Redesigning a minibinder against a DnaD domain-containing protein

The target is a DnaD domain-containing protein from Aeribacillus.

Target sequence: MLTNELNPSFYEHRNAQYFSLPLYIFNNEYKKDHHESIIEQHLHKNVKNRYFQVPEFVFKEFAKGNLSEVCVWILLTCFYLLHINKRNGFSEGEILQLVMEARKKTCSYPSLKKCFKHCVAELKRSGWIEQKNRLIFLKIF

Starting binder sequence: MSEEEEIEELDKILEKVREELKEEFEEAVKKNGGKFKPNQEKILDIMFLLIYGKFFELVDEKKSPEEIMRELRKTIDRIVDVYVEN

A model of the two together, with the target as the first chain:
Amino acid sequence: MLTNELNPSFYEHRNAQYFSLPLYIFNNEYKKDHHESIIEQHLHKNVKNRYFQVPEFVFKEFAKGNLSEVCVWILLTCFYLLHINKRNGFSEGEILQLVMEARKKTCSYPSLKKCFKHCVAELKRSGWIEQKNRLIFLKIF
Amino acid sequence: MSEEEEIEELDKILEKVREELKEEFEEAVKKNGGKFKPNQEKILDIMFLLIYGKFFELVDEKKSPEEIMRELRKTIDRIVDVYVEN
């Protein structure tokens, strides 16, 4: 019935194009140091799983205006957690915390928390995620 | 070449690529009628993350500065195409 639903399985998109994102976006082991650039930190850190993959389609929907910036950050966080945990299903609080930390310089916490709730609802309605037992699941993993 | 010199060269590459992405994005906005809203900074911020991802992959693959620059320019074109094709 509904149009615009995404394909349900990440494995079904094995030929899909992806962008690699750097792990430092969310990994606290990459800390700001006024003496070291991000390049220095990358070269000096021995961090496993240095990149995570995000389907190009996320950015296409962002460009179309079908995803807000906060929706994009929620999805980025979900793909990060999928990479780290090697399994689907993430607590809402964990996602919010990571989005807040990734964006703390550009957005106040009360404003982000309100926007987060609306964005989760929108991502559910549009078929990007589902939520069961207080866990958020990617539908296109 | 010392580690400091390598890092400096890589920093210069990243700065140049950020400028080129911004220029190509602004040109794409112009071709779409120049109507993009004040949130264009946020769109650019997301695009820069894609550049950083590819950049660090190439560094880990031990690519030369010339190869890194060449591949990042291809990546800029791909990112802008993703945006424009919609």
């Amino acid at each position: 019935m509904l149009t615009n639903e995404l394909n349900p399985s990440f494995y079904e998109h094995r030929n899909a194009q992806y962008f690699s994102l750097p792990l430092y976006i969310f990994n606290n082991e990459y800390k700001k140091d006024h003496h070291e650039s991000i390049i220095e930190q990358h070269l000096h850190k021995n961090v496993k799983n240095r990149y995570f993959q995000v389907p190009e389609f996320v950015f296409k929907e962002f460009a179309k205006g079908n995803l807000s910036e906060v929706c994009v950050w929620i999805l980025l966080t979900c793909f990060y957690l999928l990479h780290i945990n090697k399994r689907n299903g993430f607590s809402e609080g964990e996602i919010l915390q990571l989005v807040m930390e990734a964006r703390k310089k550009t957005c106040s916490y009360p404003s982000l928390k309100k926007c987060f709730k609306h964005c989760v609802a929108e991502l559910k309605r549009s078929g990007w995620i589902e939520q069961k037992n207080r866990l958020i699941f990617l539908k296109i993993f | 070449m010392s580690e400091e010199e390598e890092i400096e060269e890589l920093d210069k590459i990243l700065e140049k690529v950020r400028e080129e992405l911004k220029e190509e994005f602004e040109e794409a906005v112009k071709k779409n009628g120049g109507k993009f809203k004040p949130n264009q900074e946020k769109i650019l911020d997301i695009m820069f993350l894609l550049i950083y991802g590819k950049f660090f992959e190439l560094v880990d693959e031990k690519k030369s500065p010339e190869e890194i620059m060449r591949e990042l320019r291809k990546t800029i074109d791909r990112i802008v195409d993703v945006y424009v094709e919609n």

All structures and binding outcomes here come from computation, and none has been measured.

Trial 1. For L50->I, in the binder's second helix, the model expects binding to hold. Leucine rests against the target's F19, L21 and F59. Isoleucine keeps both phenylalanines and gives up L21, which the binder's L49 picks up. Either aliphatic shape seems to suit this nonpolar patch. The starting design remains the incumbent, the best design so far and the base for the next trial.

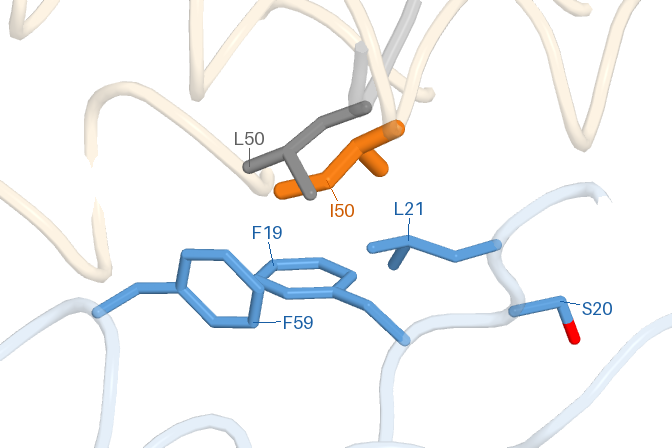
L50->I beside the target's F19, S20, L21 and F59, with the old side chain gray, the new one orange and target residues blue. These views use one predicted model apiece and draw its polar contacts as dashes; a bond that most other predictions lack is treated as absent in the text.

Trial 2. Assuming the binder acquires L49->A in helix 2, I79->W in helix 3 and N86->F at its tail, the complex is predicted to be much less stable. Alanine cannot reach the target's I25 and W73 as leucine did. The two new aromatics keep their predecessors' partners, target F19 and K64, but the binder's R78 and V82 lose hold of F19. Lost nonpolar packing is a plausible cause, though no single mutation can be blamed. All three are dropped.

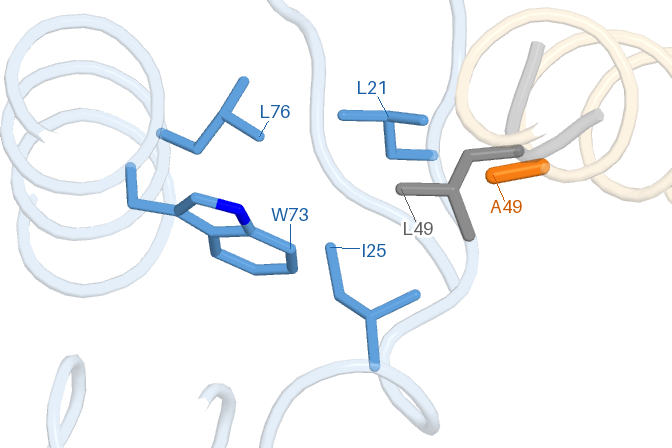
L49->A with the target's L21, I25, W73 and L76.

Trial 3. R78->V, applied to helix 3, yields a looser binder in the prediction. Arginine does three jobs on the target: it forms a salt bridge with E56, hydrogen-bonds to the Y18 backbone and lies against F19. Short, nonpolar valine makes no lasting contact, which suggests that this position needs reach and a polar end. Arginine stays.

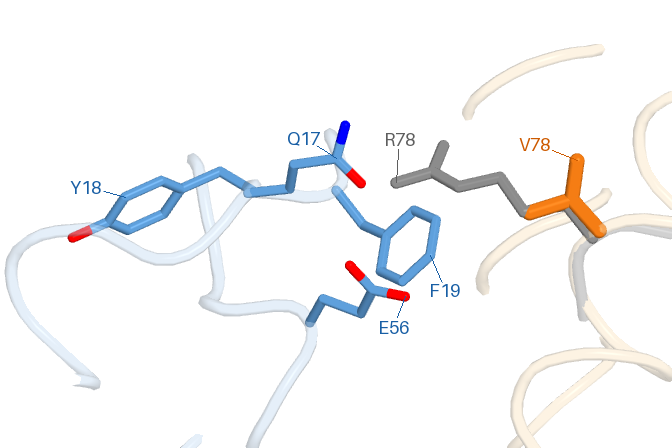
R78->V with the target's Q17, Y18, F19 and E56.

Trial 4. Grafting D60->N onto helix 2 of the incumbent improves its predicted grip. Aspartate hydrogen-bonds to the target's H42 and Y51 and pairs with its R50, whereas asparagine only grazes H42 and N49. The binder's F56 also trades target I39 and Y51 for P22. With so much given up, the contacts do not explain the gain. The D60->N design becomes the incumbent.

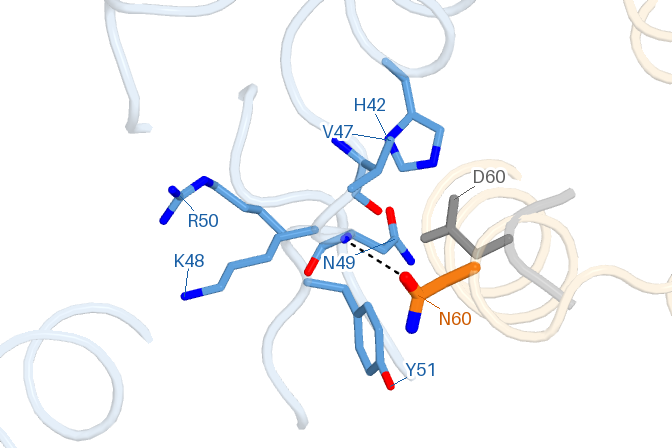
D60->N with the target's H42, V47, K48, N49, R50 and Y51.

Trial 5. For I46->L, L49->I and Y52->K, all in helix 2, the model expects binding to fall sharply. On the target, position 46 exchanges F59 for V72 and W73, and position 49 exchanges P22 and I25 for Y30. Lysine leaves the tyrosine's place against target P22 and Y24 to hydrogen-bond with H35 and the Y30 backbone. The new polar bonds may be poor compensation for leaving that nonpolar surface, but the three effects cannot be separated. None is kept.

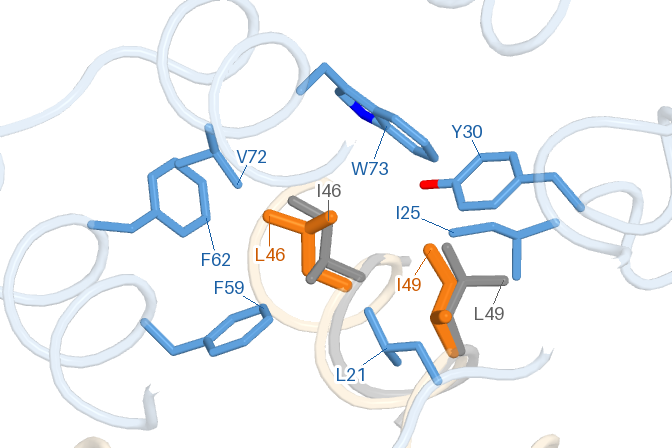
L49->I and I46->L with the target's L21, I25, Y30, F59, F62, V72 and W73.

Trial 6. If the binder takes on N60->Q in helix 2, the modelled complex is far less stable. One extra methylene turns a glancing contact into packing against the target's V47 and K48, plus a hydrogen bond to its N49 backbone. These contacts do not account for the drop. Since glutamine is also neutral, lack of charge is evidently not enough here, and length may matter too. Asparagine is retained.

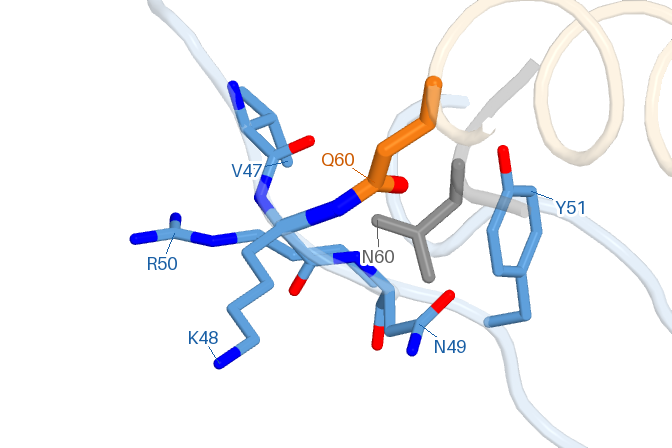
N60->Q with the target's V47, K48, N49, R50 and Y51.

Trial 7. N39->S in the loop before helix 2, K42->E within that helix and Y83->D in helix 3 together yield a much looser predicted binder. Locally the chemistry looks attractive: glutamate replaces a like-charge encounter with the target's R103 by a salt bridge, and serine hydrogen-bonds to target E69. But aspartate loses the tyrosine's contact with target A63, and the whole binder shifts, parting its I46 from target F62 and its L49 from target W73. Disturbed hydrophobic packing may outweigh the new polar pairs. The incumbent stands.

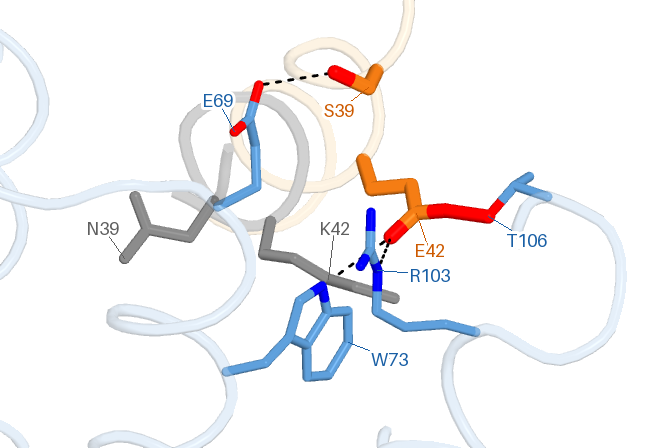
K42->E and N39->S with the target's E69, W73, R103 and T106, the old binder overlaid on the new pose.

Trial 8. Introducing E3->R at the start of helix 1 leaves the predicted grip essentially unchanged. Glutamate hydrogen-bonds to the target's H44, while arginine finds no stable partner. That bond appears dispensable, as polar contacts near a chain end often are. With nothing gained, E3 stays.

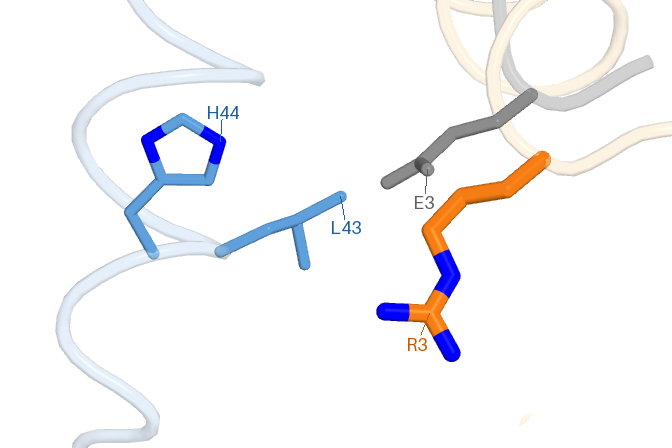
E3->R with the target's L43 and H44.

Trial 9. For I46->F, L50->I and V59->I, all in helix 2, the model expects binding to rise. Phenylalanine keeps the target's F59 and F62 and extends to its E69, V72, W73 and L76, apparently filling a largely hydrophobic pocket. I50 again gives up target L21, and I59 settles against target H42, where valine only brushed L43. The aromatic ring is an appealing explanation, but this trial cannot apportion credit. All three mutations enter the incumbent.

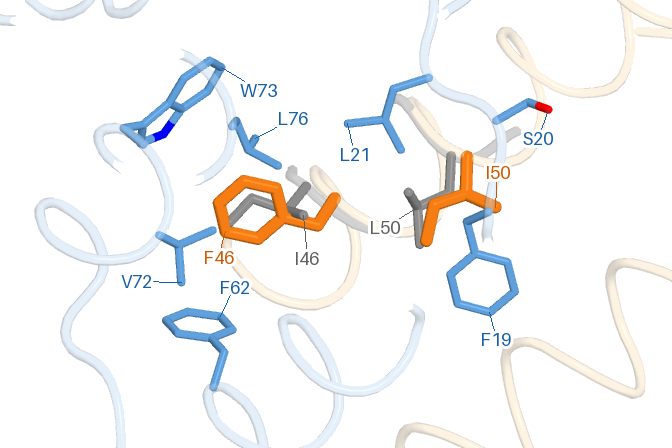
I46->F and L50->I with the target's F19, S20, L21, F62, V72, W73 and L76.

Trial 10. With K54->Y in helix 2, the complex is expected to be less stable. Lysine scarcely reaches the target's S20. Tyrosine lies against target F19 and S20 and hydrogen-bonds to the Y18 backbone. The added contacts leave the decline unexplained, a reminder that touching more of the target need not help. Lysine stays.

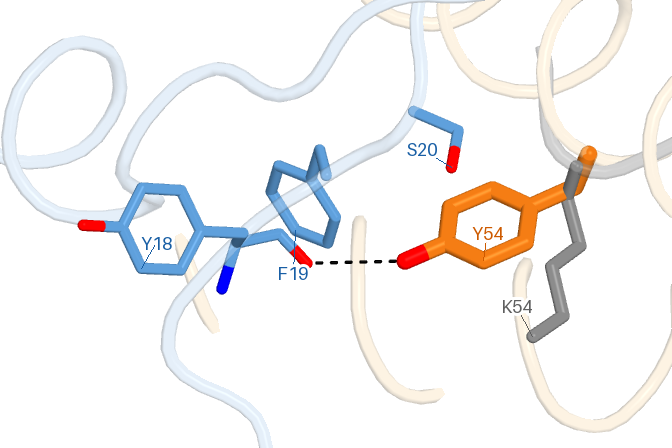
K54->Y with the target's Y18, F19 and S20.

Trial 11. F46->M and F56->H in helix 2, applied with Y83->W in helix 3, yield a looser binder in the model. Methionine loses the target's E69, W73 and L76. Histidine keeps target I38 and R50 and adds Y51, but lets go of P22, Y24 and H42. Tryptophan touches the same target residues as tyrosine, F59 and A63. Thinner packing at either phenylalanine site could be responsible, and the set is discarded.

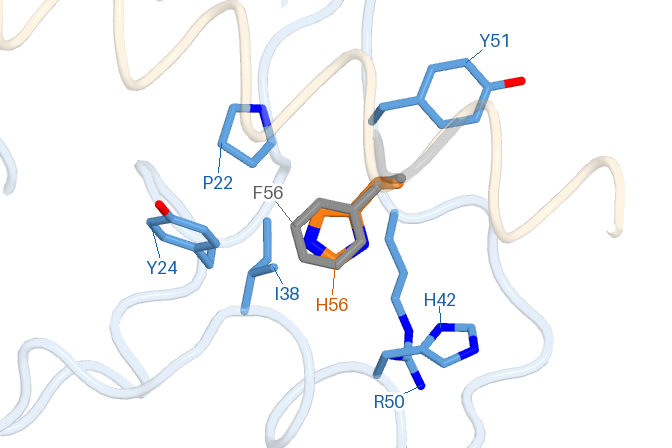
F56->H with the target's P22, Y24, I38, H42, R50 and Y51.

Trial 12. Grafting R78->H onto helix 3 leaves the modelled grip about where it was. Histidine still lies against the target's F19 and replaces the salt bridge to E56 with a hydrogen bond. Taken with the valine result, this suggests that engaging both residues matters more than carrying a full positive charge. The incumbent keeps arginine.

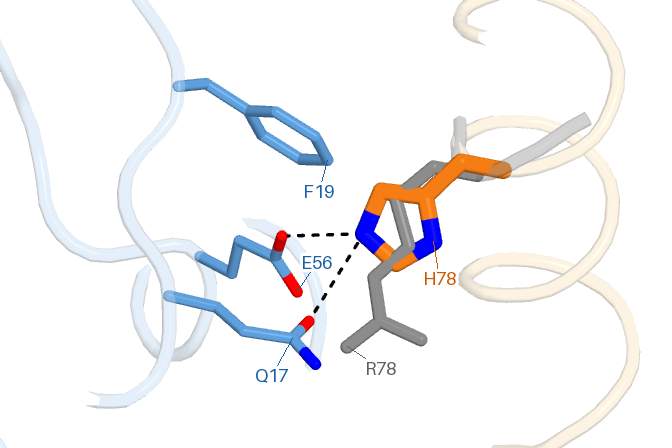
R78->H with the target's Q17, F19 and E56.

Trial 13. For F46->M alone, the model expects binding to fall. From helix 2, methionine still meets the target's F59, F62 and V72, but not E69, W73 or L76. This isolates one mutation from trial 11 and supports the idea that a broad, rigid ring fills the pocket better than a flexible chain. F46 is retained.

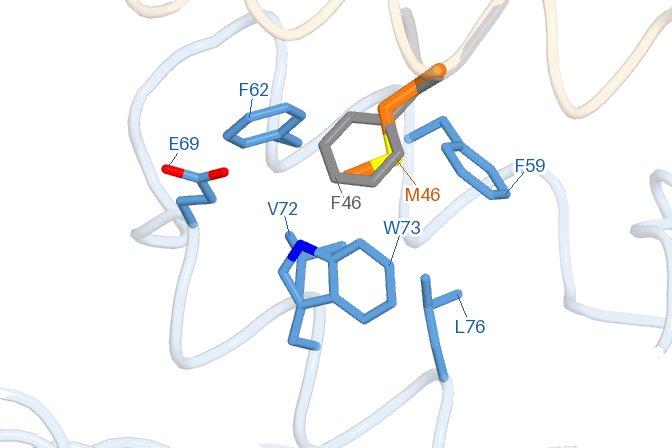
F46->M with the target's F59, F62, E69, V72, W73 and L76.

Trial 14. Assuming the binder acquires L49->W and E57->M in helix 2 and R78->K in helix 3, the computed complex is far less stable. Tryptophan adds bulk against the target's P22, Y24 and I25 without finding new partners, and the binder's Y52 and F56 both lose P22. Methionine forfeits the hydrogen bond to target S20, while lysine preserves the salt bridge to target E56. Crowding and the missing bond are both candidate causes. None of the three goes forward.

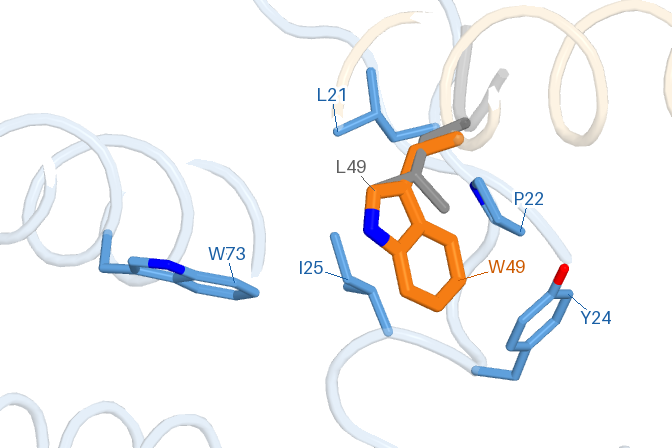
L49->W with the target's L21, P22, Y24, I25 and W73.

Trial 15. F46->P, applied to this binder, is predicted to loosen binding greatly. Proline retains only the target's F59 and F62, and the binder's nearby K42 loses its salt bridge to target E69. Proline also lacks the backbone NH that a helix uses for hydrogen bonding, so it probably strains helix 2 while leaving much of the pocket empty. Phenylalanine stays.

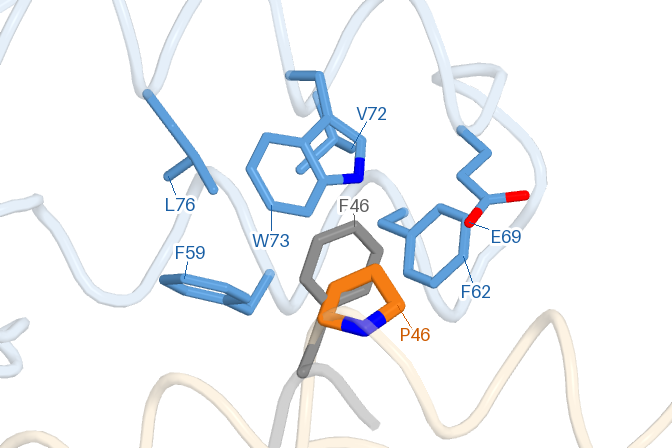
F46->P with the target's F59, F62, E69, V72, W73 and L76.

Trial 16. Placing E57->W in helix 2 of the incumbent loosens its predicted grip severely. Tryptophan keeps contact with the target's Y51 and gains a backbone hydrogen bond to it, but loses glutamate's bond to S20. The binder's L49 and Y52 also leave target P22. Both nonpolar replacements tried here sacrifice the S20 bond, hinting that a polar side chain suits this spot, although methionine was not tested alone. E57 remains.

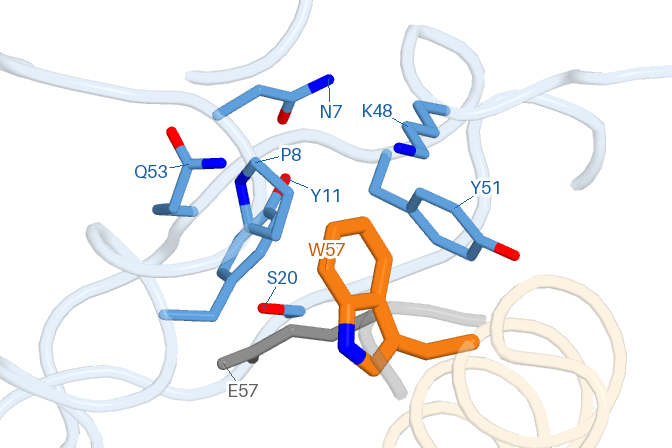
E57->W with the target's N7, P8, Y11, S20, K48, Y51 and Q53.

Trial 17. For Y83->M, near the end of helix 3, the model expects binding to rise. Tyrosine touches the target's F59 and A63, while methionine keeps only F59. Meanwhile the binder's L49 regains target W73. A slimmer, flexible nonpolar side chain may let the helices seat better, though the contacts only hint at this. The mutation joins the incumbent.

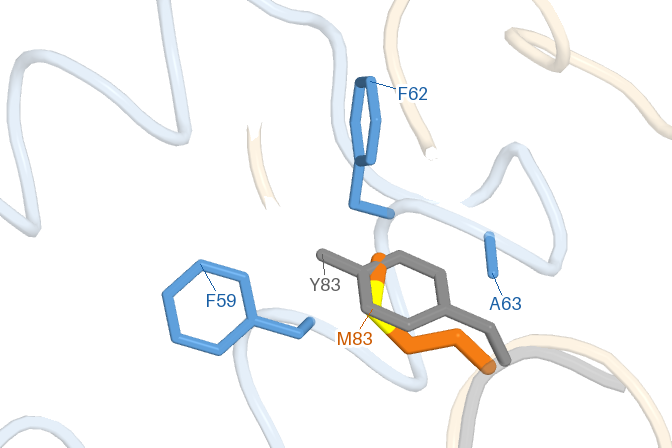
Y83->M with the target's F59, F62 and A63.

Trial 18. Should the binder acquire I50->Y in helix 2, the complex is predicted to be much less stable. Tyrosine keeps the target's F19 but loses F59, and the binder's L49 and R78 come away from target W73 and F19, respectively. A site that accepts leucine and isoleucine seems too confined for a large ring with a hydroxyl. Isoleucine stays.

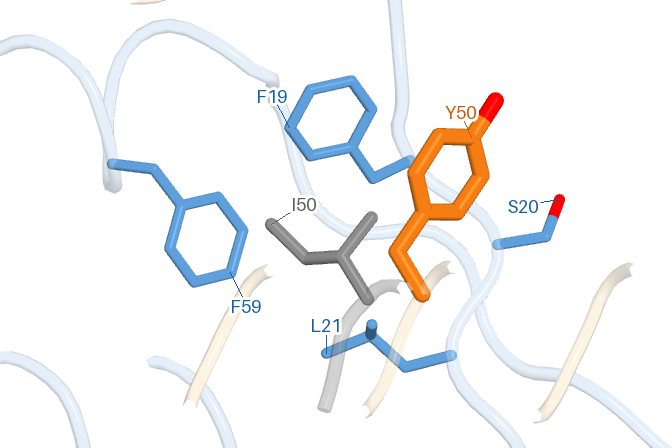
I50->Y with the target's F19, S20, L21 and F59.

The best design overall is the incumbent from trial 17, carrying I46->F, L50->I, V59->I, D60->N and Y83->M. Its interface is modelled with confidence, and it is predicted to bind far better than the starting design.

Final binder sequence: MSEEEEIEELDKILEKVREELKEEFEEAVKKNGGKFKPNQEKILDFMFLIIYGKFFELINEKKSPEEIMRELRKTIDRIVDVMVEN

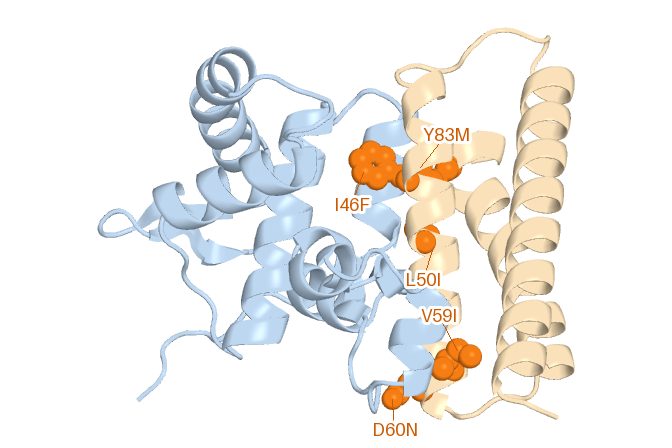
The final complex, with the target pale blue, the binder pale orange and side chains that differ from the start as orange spheres.

For this target, the predictions favor a hydrophobic face on helix 2 with well-fitted side chains. Binder position 46 prefers phenylalanine, in the target pocket formed by F59, F62, V72 and W73. Position 50 takes leucine or isoleucine against target F19 and F59. Binder L49, Y52 and F56 cover the target surface around P22 and are worth keeping, though they were changed only in combinations. Helix 1 adds packing around target I39, and helix 3 does best with methionine at 83 against target F59.

Among the binder's polar positions, the predictions favor arginine or histidine at 78 to engage target E56 and F19, glutamate at 57 for target S20, and asparagine at 60 over aspartate or glutamine. They argue against proline or methionine at 46, valine at 78, and large aromatics at 50, 54 or 57. They also caution against choosing a mutation just because it adds a hydrogen bond or salt bridge, since several designs gained such bonds and still fared worse.